# Supplementary Note: Stepwise Substitutions in a Nanobody Against a Bacterial DUF503 Domain-Containing Protein

Target, a DUF503 domain-containing protein from Bacteria: MFIYCLEIHLALPCFSLKEKRGIVKSITGRARNRFNVSCAEVARQDNPRVAVLGFVTISPDKGLARTALERVEDWIYEEWPDVEITGEDISLV

Starting binder, a nanobody numbered sequentially along the chain: QVQLVESGGGPVEAGGSLRLSCAASGRTSLIKTMAWFRQAPGKEREFLSVLSWSSGSTSIADSVKGRFTMSRDPAKITVYLQMNGLKPEDTAVYYCAAGRSNDDDDLDNPNYYPDWGQGTQVTVSS

Backbone model:
């Protein structure tokens, strides 16, 4: 059994926390529907210009767990072109 | 987000040689490894070879060792599979794959690779 975590850092085109919460909710809500992941905003909650999101997945196959999270990153890159990915880390838990 | 295009397949007589190419485009900075797999009809994908992009080092499956060699073009994001002494059992679709991690313990696992080409057919006749 393998558990992988993606920590992804985003720069947002937002000027208010209300705007940011809308984008973060859209990303995390859609990710839970599209992928086999649990996810949340995990840091920097009081800064409207950035978000740090965490995603986790479980699989009996190490490769499937890792590539599932790589596909989440690709999906964010493709679906939110105004959001910049400033850093990412995928690690075994 | 990484696109891979294989070429160089085709019909070849037993004992012959082919050189396959795989060119990468798109977000190529994500690439840490590139690999060759093949799939014969009704069989699972079989690992053939992997190259670490940073070191240029290669590993090759025992089943094709001595006949197949993997190499790269350092000027392009392109890898090659040189196949010599081809046999009818080498008939398969040959796939290029790109991985985003240098975890050496899992590089022969097709599930490790998020990006795949469409494949090129190699047909070896008697």
């Amino acid at each position: 059994m393998f558990i992988y975590c993606l920590e992804i850092h985003l720069a947002l085109p937002c000027f208010s926390l209300k705007e940011k919460r809308g984008i973060v909710k859209s990303i995390t809500g859609r990710a839970r529907n599209r992928f086999n992941v649990s996810c949340a905003e995990v840091a920097r909650q009081d800064n409207p210009r950035v978000a740090v999101l965490g995603f986790v997945t479980i699989s009996p196959d190490k490769g499937l767990a890792r590539t599932a999270l790589e596909r989440v990153e690709d999906w964010i890159y493709e679906e939110w072109p105004d959001v910049e990915i400033t850093g990412e880390d995928i690690s075994l838990v | 987000q990484v696109q891979l295009v294989e070429s160089g397949g085709g019909p070849v007589e037993a004992g012959g040689s082919l050189r396959l190419s795989c060119a990468a485009s798109g977000r190529t900075s994500l690439i840490k490894t590139m690999a060759w797999f093949r799939q014969a009809p009704g069989k699972e994908r079989e690992f053939l070879s992997v190259l670490s992009w940073s070191s240029g080092s290669t590993s090759i499956a025992d089943s094709v060792k001595g006949r197949f060699t993997m190499s790269r073009d350092p000027a392009k994001i392109t890898v090659y599979l040189q196949m010599n002494g081809l046999k009818p059992e080498d008939t398969a679709v040959y796939y290029c794959a790109a991985g985003r991690s240098n975890d050496d313990d899992d590089l022969d696992n097709p599930n490790y690779y998020p990006d795949w080409g469409q494949g090129t057919q190699v047909t070896v006749s008697s």

No binding was measured for this document; every structure and every effect described is a computed prediction.

## Step 1: D103Y with N109D

Both substitutions fell in CDR3 of the binder. D103 had no steady contact with the target, while N109 lay lightly against target residues D61 and G63. Against the target, the pair made for a far worse binder, by prediction, and the template was kept. No dependable pose was obtained, so the contacts could not explain the result. One possibility is that N109D set a negative charge near the target's own D61, but the two changes were not separated.

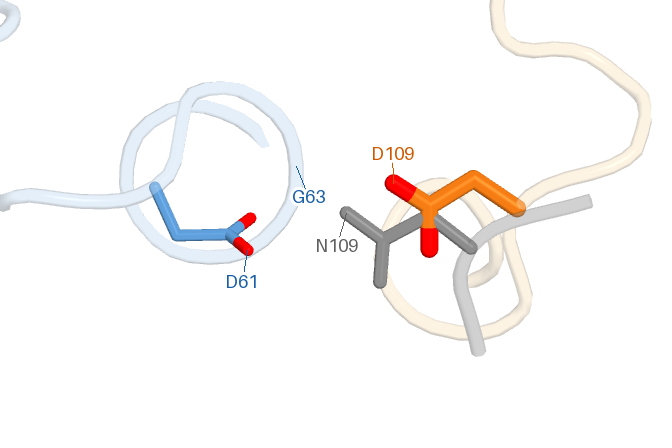
Close-up of N109D, with the old side chain in gray, the new one in orange and target residues D61 and G63 in blue. Each close-up shows one of several predicted models, with close polar atoms joined by dashes; the text counts only contacts that most of the models share.

## Step 2: R100P with N109T

R100, in CDR3, packed on target E70 and formed a salt bridge with target D74. N109, further along the same loop, made only light contact with D61 and G63. The predicted affinity flag for R100P with N109T read DOWN, by a wide margin, and the template stayed as it was. The variant's pose was too uncertain to interpret. Proline carries no charge, so loss of the pairing with D74 probably contributed, although N109T could have played a part.

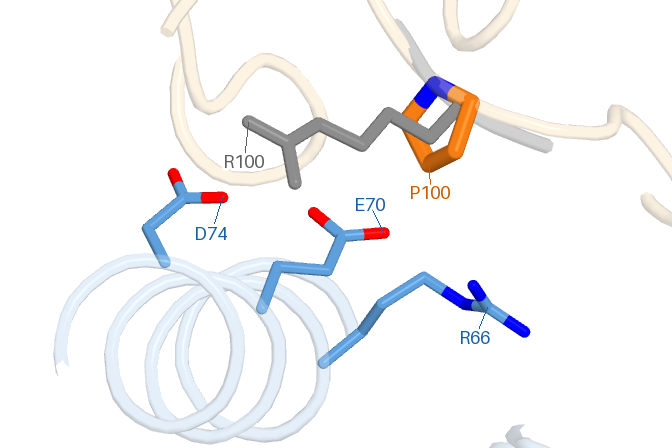
Close-up of R100P, laid onto the earlier design's pose, with target residues R66, E70 and D74.

## Step 3: P114H

P114 sat near the end of CDR3, where it packed on target T67 and its backbone hydrogen-bonded to target R71. The P114H form of the binder was predicted to grip the target less tightly, and the template was retained. H114 nevertheless packed on T67, E70 and R71 and hydrogen-bonded to D74. The contacts therefore did not explain the decline; a longer contact list was not enough to predict a better binder.

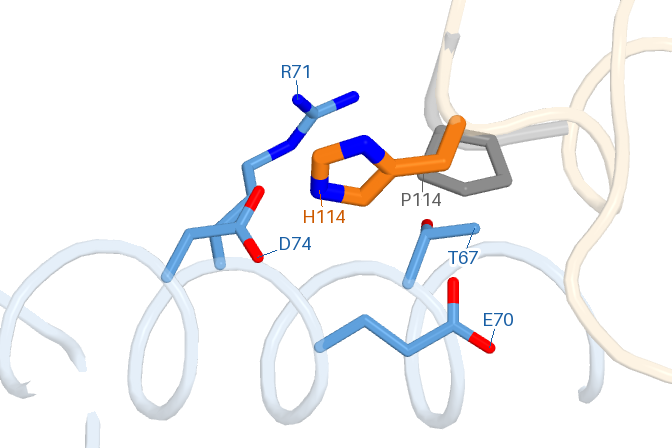
Close-up of P114H, with target residues T67, E70, R71 and D74.

## Step 4: D106E with P114L

This step returned to position 114 and added a second CDR3 change. D106 only grazed target K62, and P114 had the T67 packing and R71 backbone hydrogen bond already described. The predicted binding of the D106E, P114L variant outperformed the running best, so it became the new template. E106 now packed on K62, and L114 packed on T67, E70 and R71. The longer acidic side chain and the larger nonpolar one both plausibly helped, but their shares could not be divided.

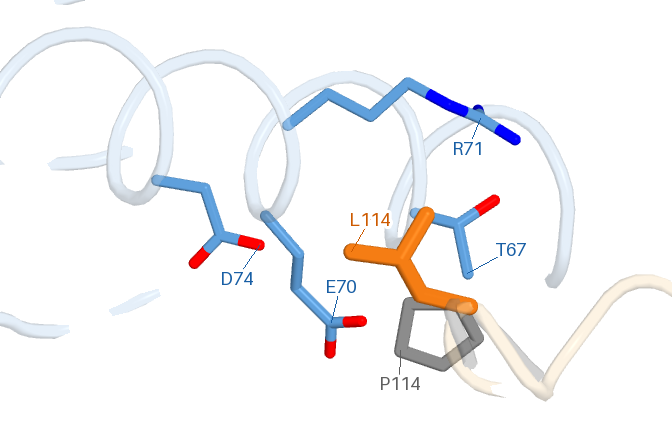
Close-up of P114L, with target residues T67, E70, R71 and D74.

## Step 5: R100P with L114Y

In the new template, R100 packed on target E70, formed a salt bridge with D74 and made a backbone hydrogen bond to R66. L114 packed on T67, E70 and R71. With R100P and L114Y both present, the binder's hold on the target was expected to loosen greatly, and the template did not change. No reliable pose emerged. As in step 2, removal of the arginine's positive charge was a likely factor, but L114Y was not tested separately here.

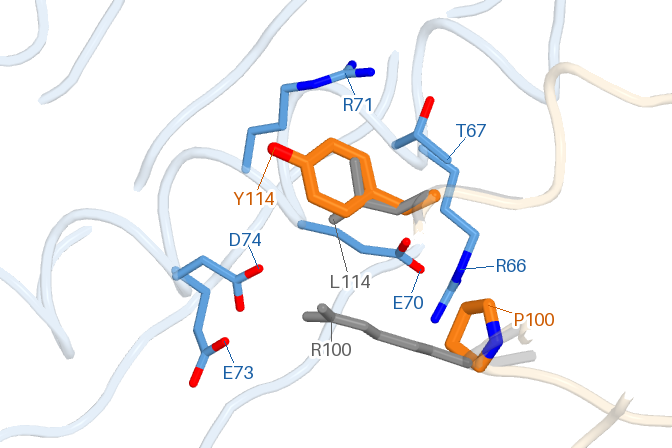
Close-up of R100P and L114Y, laid onto the earlier design's pose, with target residues R66, T67, E70, R71, E73 and D74.

## Step 6: N111S with Y113L

N111 was among the best-connected CDR3 residues: it hydrogen-bonded to target D61, packed on D61, G63 and L64, and made a backbone hydrogen bond to T67. Y113 touched T67 only lightly. The sequence containing N111S and Y113L was predicted to bind the target much more loosely, and it was not carried forward. The interface could not be placed with confidence. Serine is shorter than asparagine and leucine lacks an aromatic ring, so either change could have been responsible.

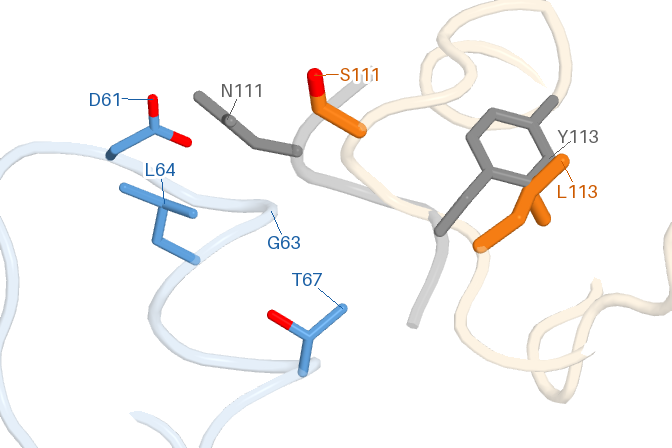
Close-up of N111S and Y113L, with target residues D61, G63, L64 and T67.

## Step 7: S29N

S29 lay in CDR1 and had no steady contact with the target. Against the target, S29N made for an essentially unchanged binder, by prediction, and the template was kept. N29 made no steady contact either, which fits the lack of effect: one small polar residue had replaced another away from the interface.

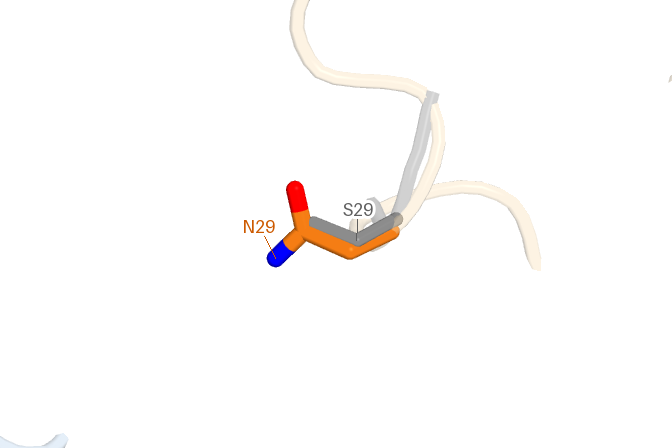
Close-up of S29N, where no target residue is close enough to be drawn.

## Step 8: S101D with L114G

S101, in CDR3, packed on target R66, and L114 packed on T67, E70 and R71. The predicted affinity flag for S101D with L114G read DOWN, and the template was retained. D101 still packed on R66, but G114 kept only a backbone hydrogen bond to R71. Elsewhere, R100 and D115 gained salt bridges with E70 and R71 respectively, R100 also came near the like-charged R71, and Q1 and N111 lost hydrogen bonds to E78 and T67. Glycine has no side chain to replace leucine's packing, a probable but unisolated cause.

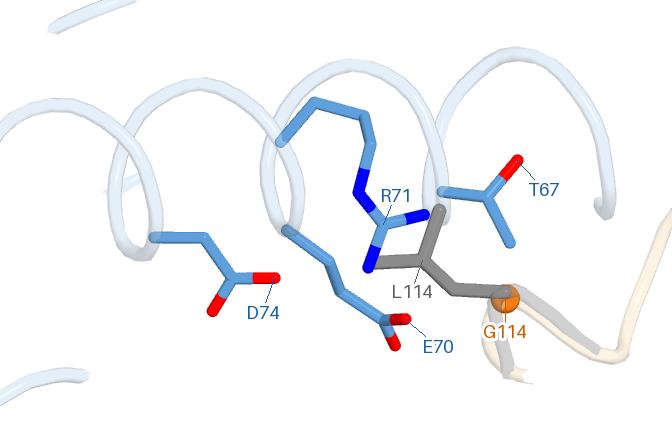
Close-up of L114G, with target residues T67, E70, R71 and D74.

## Step 9: S101A

S101 was next changed alone, again from a serine that packed on target R66. The S101A form of the binder was predicted to grip the target about as tightly as before, and the template stood. A101 still packed on R66, although L114 no longer packed on T67. The serine hydroxyl thus appeared dispensable, since a small side chain without it kept the same local contact.

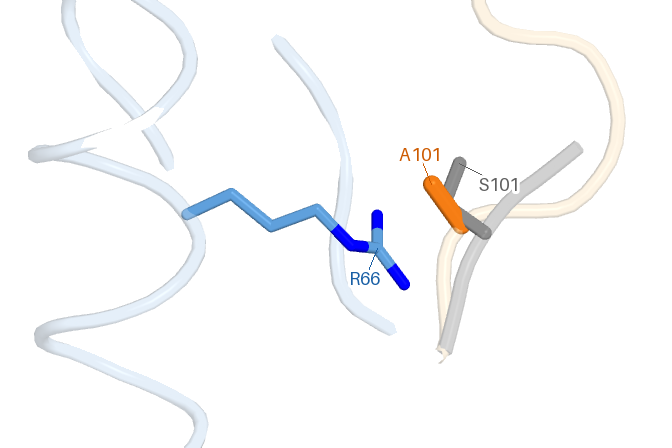
Close-up of S101A, with target residue R66.

## Step 10: Y112M

Y112, in CDR3, packed on target K62, G63 and R66. The predicted binding of the Y112M variant outperformed the running best, and methionine entered the template. M112 kept its packing on K62 and G63 but not on R66. At the same time, the binder's D105 gained a salt bridge with K62. That added pairing of opposite charges may have outweighed the lost contact with R66.

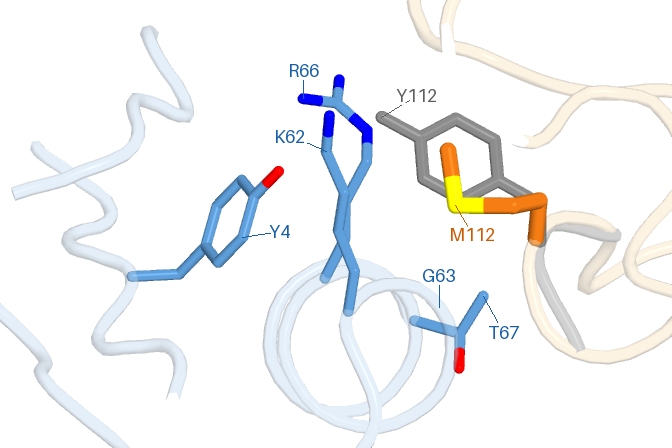
Close-up of Y112M, with target residues Y4, K62, G63, R66 and T67.

## Step 11: L30P with Y113D

L30, in CDR1, lightly touched target E73 and D74, while Y113, in CDR3, lightly touched T67. With L30P and Y113D in place, the binder's hold on the target was expected to loosen greatly, and the template was unchanged. The pose was not dependable enough to show why. Y113D exchanged a large aromatic side chain for a small charged one, a plausible source of trouble, but L30P could not be excluded.

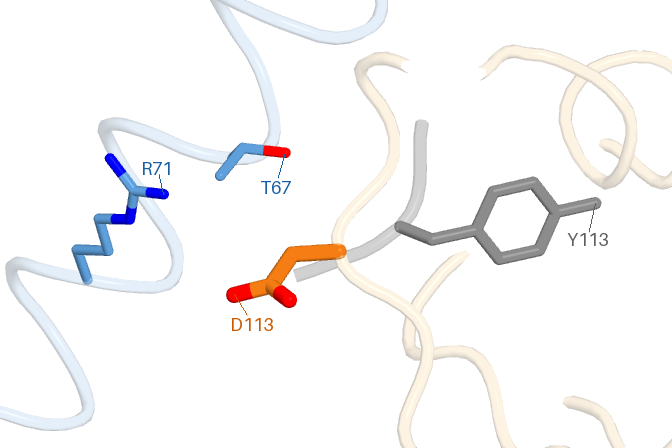
Close-up of Y113D, with target residues T67 and R71.

## Step 12: N111S with L114Y

N111 hydrogen-bonded to target D61 and packed on D61, G63 and L64; L114 packed on T67, E70 and R71. The sequence containing N111S and L114Y was predicted to bind the target much more loosely, and it was set aside. S111 kept the hydrogen bond to D61 and its packing on G63 and L64. Y114 even added packing on, and a hydrogen bond to, D74. Q1 lost its packing on E78, and D115 no longer sat near the like-charged D74. These modest shifts did not account for so large a decline.

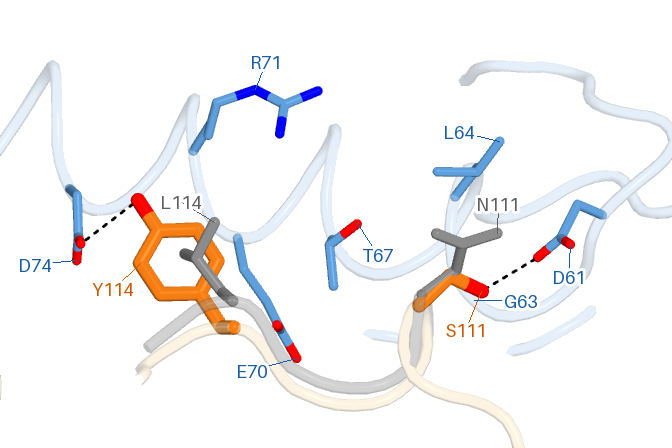
Close-up of N111S and L114Y, with target residues D61, G63, L64, T67, E70, R71 and D74.

## Step 13: Y113N

Here Y113, with its light contact to target T67, was changed alone. Against the target, Y113N made for a far worse binder, by prediction, and the template was kept. There was no trustworthy pose to examine, and the tyrosine's slight contact did not explain the size of the loss. The aromatic bulk may have mattered more to the loop itself than to direct contact with the target.

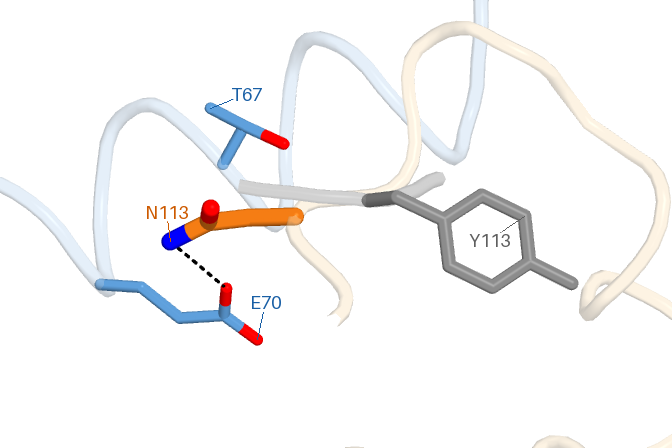
Close-up of Y113N, with target residues T67 and E70.

## Step 14: S101R with N111D

S101 packed on target R66, while N111 hydrogen-bonded to D61 and packed on D61, G63 and L64. The predicted affinity flag for S101R with N111D read DOWN, by a wide margin, and the template remained in place. R101 packed on R66 and I90 but lay near R66's like charge; D111 lay near that of D61. Q1 gained a hydrogen bond to the backbone of D74, whereas R100, E106 and N109 lost contacts with R66, K62 and D61. Two new pairs of like charges offered a reasonable explanation, though not a way to rank the substitutions.

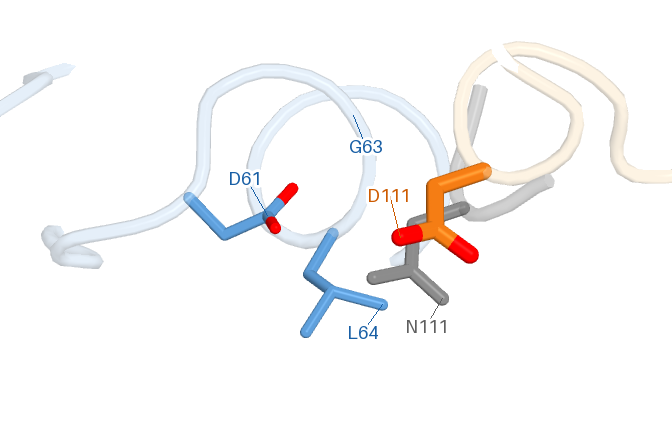
Close-up of N111D, with target residues D61, G63 and L64.

## Step 15: M112F with L114P

M112 packed on target K62 and G63, and L114 packed on T67, E70 and R71. The M112F, L114P form of the binder was predicted to grip the target far less tightly, so neither change was kept. F112 packed only on G63, and P114 only on T67 and E70. R100 lost its backbone hydrogen bond to R66, and D105 its salt bridge with K62. Reduced packing and the lost charge pairing probably both contributed.

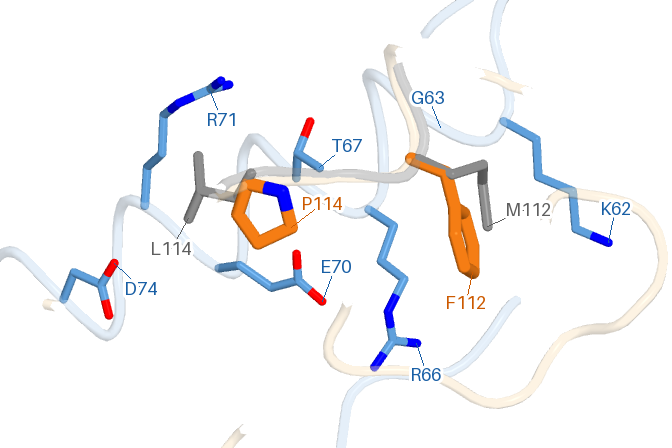
Close-up of M112F and L114P, with target residues K62, G63, R66, T67, E70, R71 and D74.

## Step 16: L30R with S101A

L30 only brushed against target E73 and D74 from CDR1, and S101 packed on R66 from CDR3. The predicted binding of the L30R, S101A variant outperformed the running best, and both changes joined the template. R30 formed salt bridges with E73 and D74, while A101 still packed on R66. R100 gained a salt bridge with E73, and Q1 a hydrogen bond to the backbone of D74; M112 lost its packing on K62. Positive charge facing two acids was the likelier source of the gain, since S101A alone had been neutral on an earlier template.

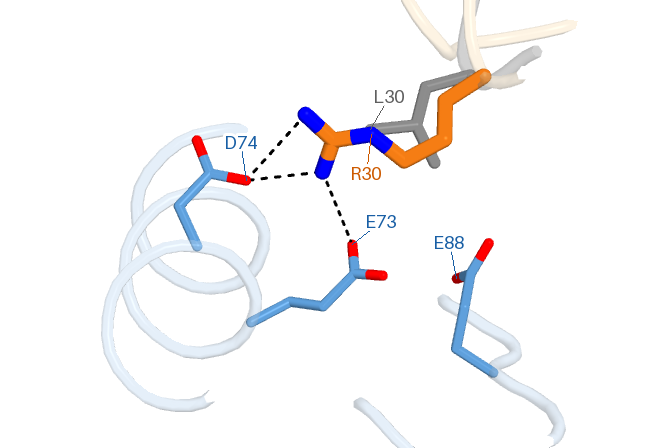
Close-up of L30R, with target residues E73, D74 and E88.

## Step 17: S29N with S52A

S29 in CDR1 and S52 in CDR2 both lacked steady contact with the target. With S29N and S52A present, the binder's hold on the target was expected to stay about the same, and the template was not replaced. Neither N29 nor A52 made a steady contact, consistent with two small changes outside the interface.

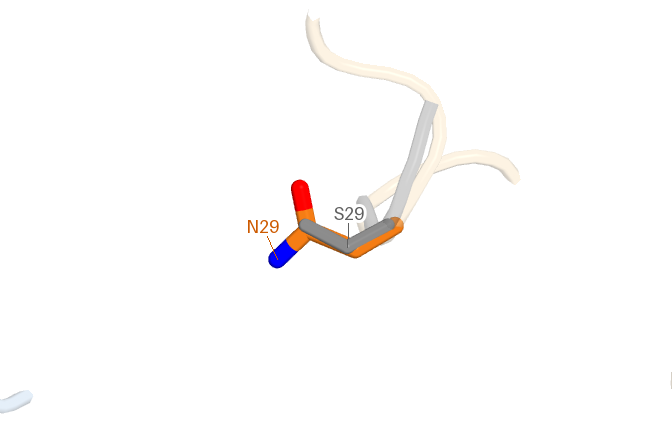
Close-up of S29N, where no target residue is close enough to be drawn.

## Step 18: R27I with L114R

R27, in CDR1, formed salt bridges with target E73 and D74 and packed on Y77. L114 packed on E70 and R71. The sequence containing R27I and L114R was predicted to bind the target more loosely, and the template was retained. I27 made no steady contact. R114 packed on T67, E70 and R71 and formed a salt bridge with D74, but lay close to the like-charged R71. M112 regained packing on K62, while Q1 lost its contacts with D74 and its hydrogen bond to E78. Loss of R27's charge was a likely contributor, not an isolated one.

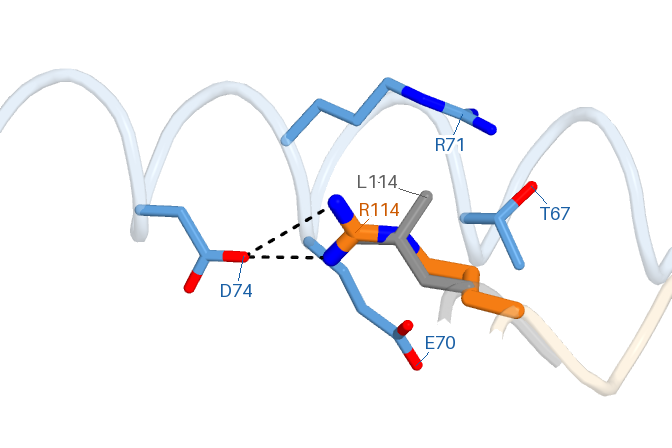
Close-up of L114R, with target residues T67, E70, R71 and D74.

## Step 19: S29N

S29N was tried once more on its own, from a CDR1 serine with no steady target contact. Against the target, it made for an essentially unchanged binder, by prediction, and the template stayed. N29 also remained clear of the target, as expected for a position with little direct role.

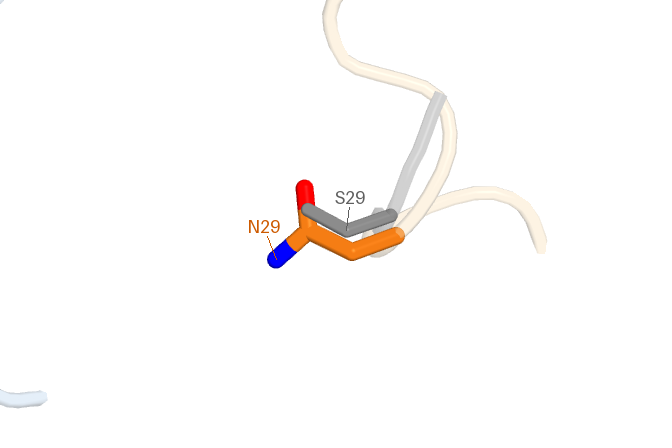
Close-up of S29N, where no target residue is close enough to be drawn.

## Final design

The best design was the template from step 16, which carried L30R, S101A, D106E, Y112M and P114L and was predicted to bind far better than the starting binder.

Final binder: QVQLVESGGGPVEAGGSLRLSCAASGRTSRIKTMAWFRQAPGKEREFLSVLSWSSGSTSIADSVKGRFTMSRDPAKITVYLQMNGLKPEDTAVYYCAAGRANDDDELDNPNMYLDWGQGTQVTVSS

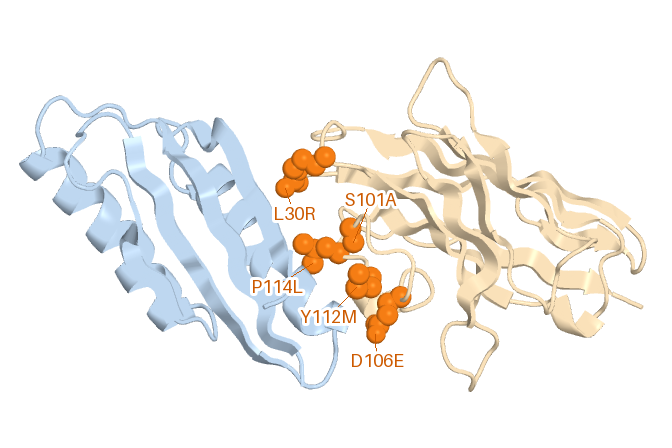
The whole final complex, with the target in pale blue, the binder in pale orange and the side chains that differ from the start as orange spheres.

## What this target wants from a binder

The predictions favored positive charge opposite the target's acidic helix residues E70, E73 and D74. Arginines at binder positions 27, 30 and 100 supplied it, and the variants that removed R27 or R100 all fell, though always alongside another change. Q1 added hydrogen bonds to D74 and E78. Near target K62, acidic side chains at 105 and 106 suited the opposite charge.

Position 111 favored asparagine, which met D61 without adding negative charge; serine and aspartate appeared only in losing pairs. Position 112 favored methionine over tyrosine, and phenylalanine fared badly in combination with L114P. Position 113 called for tyrosine: asparagine alone was far worse, and leucine and aspartate each appeared in a pair that was also far worse.

At 114, leucine was the favored choice, packing mainly on E70 and R71. Histidine alone was worse than the original proline, while glycine, tyrosine, proline and arginine replaced leucine only in losing pairs. Position 101 needed only a small, neutral residue against R66, and position 29 tolerated change.

The predictions advise against negative charge beside D61, positive charge beside R66 or R71, and proline at 100. They also caution that added contacts, as with P114H, do not guarantee a better predicted binder.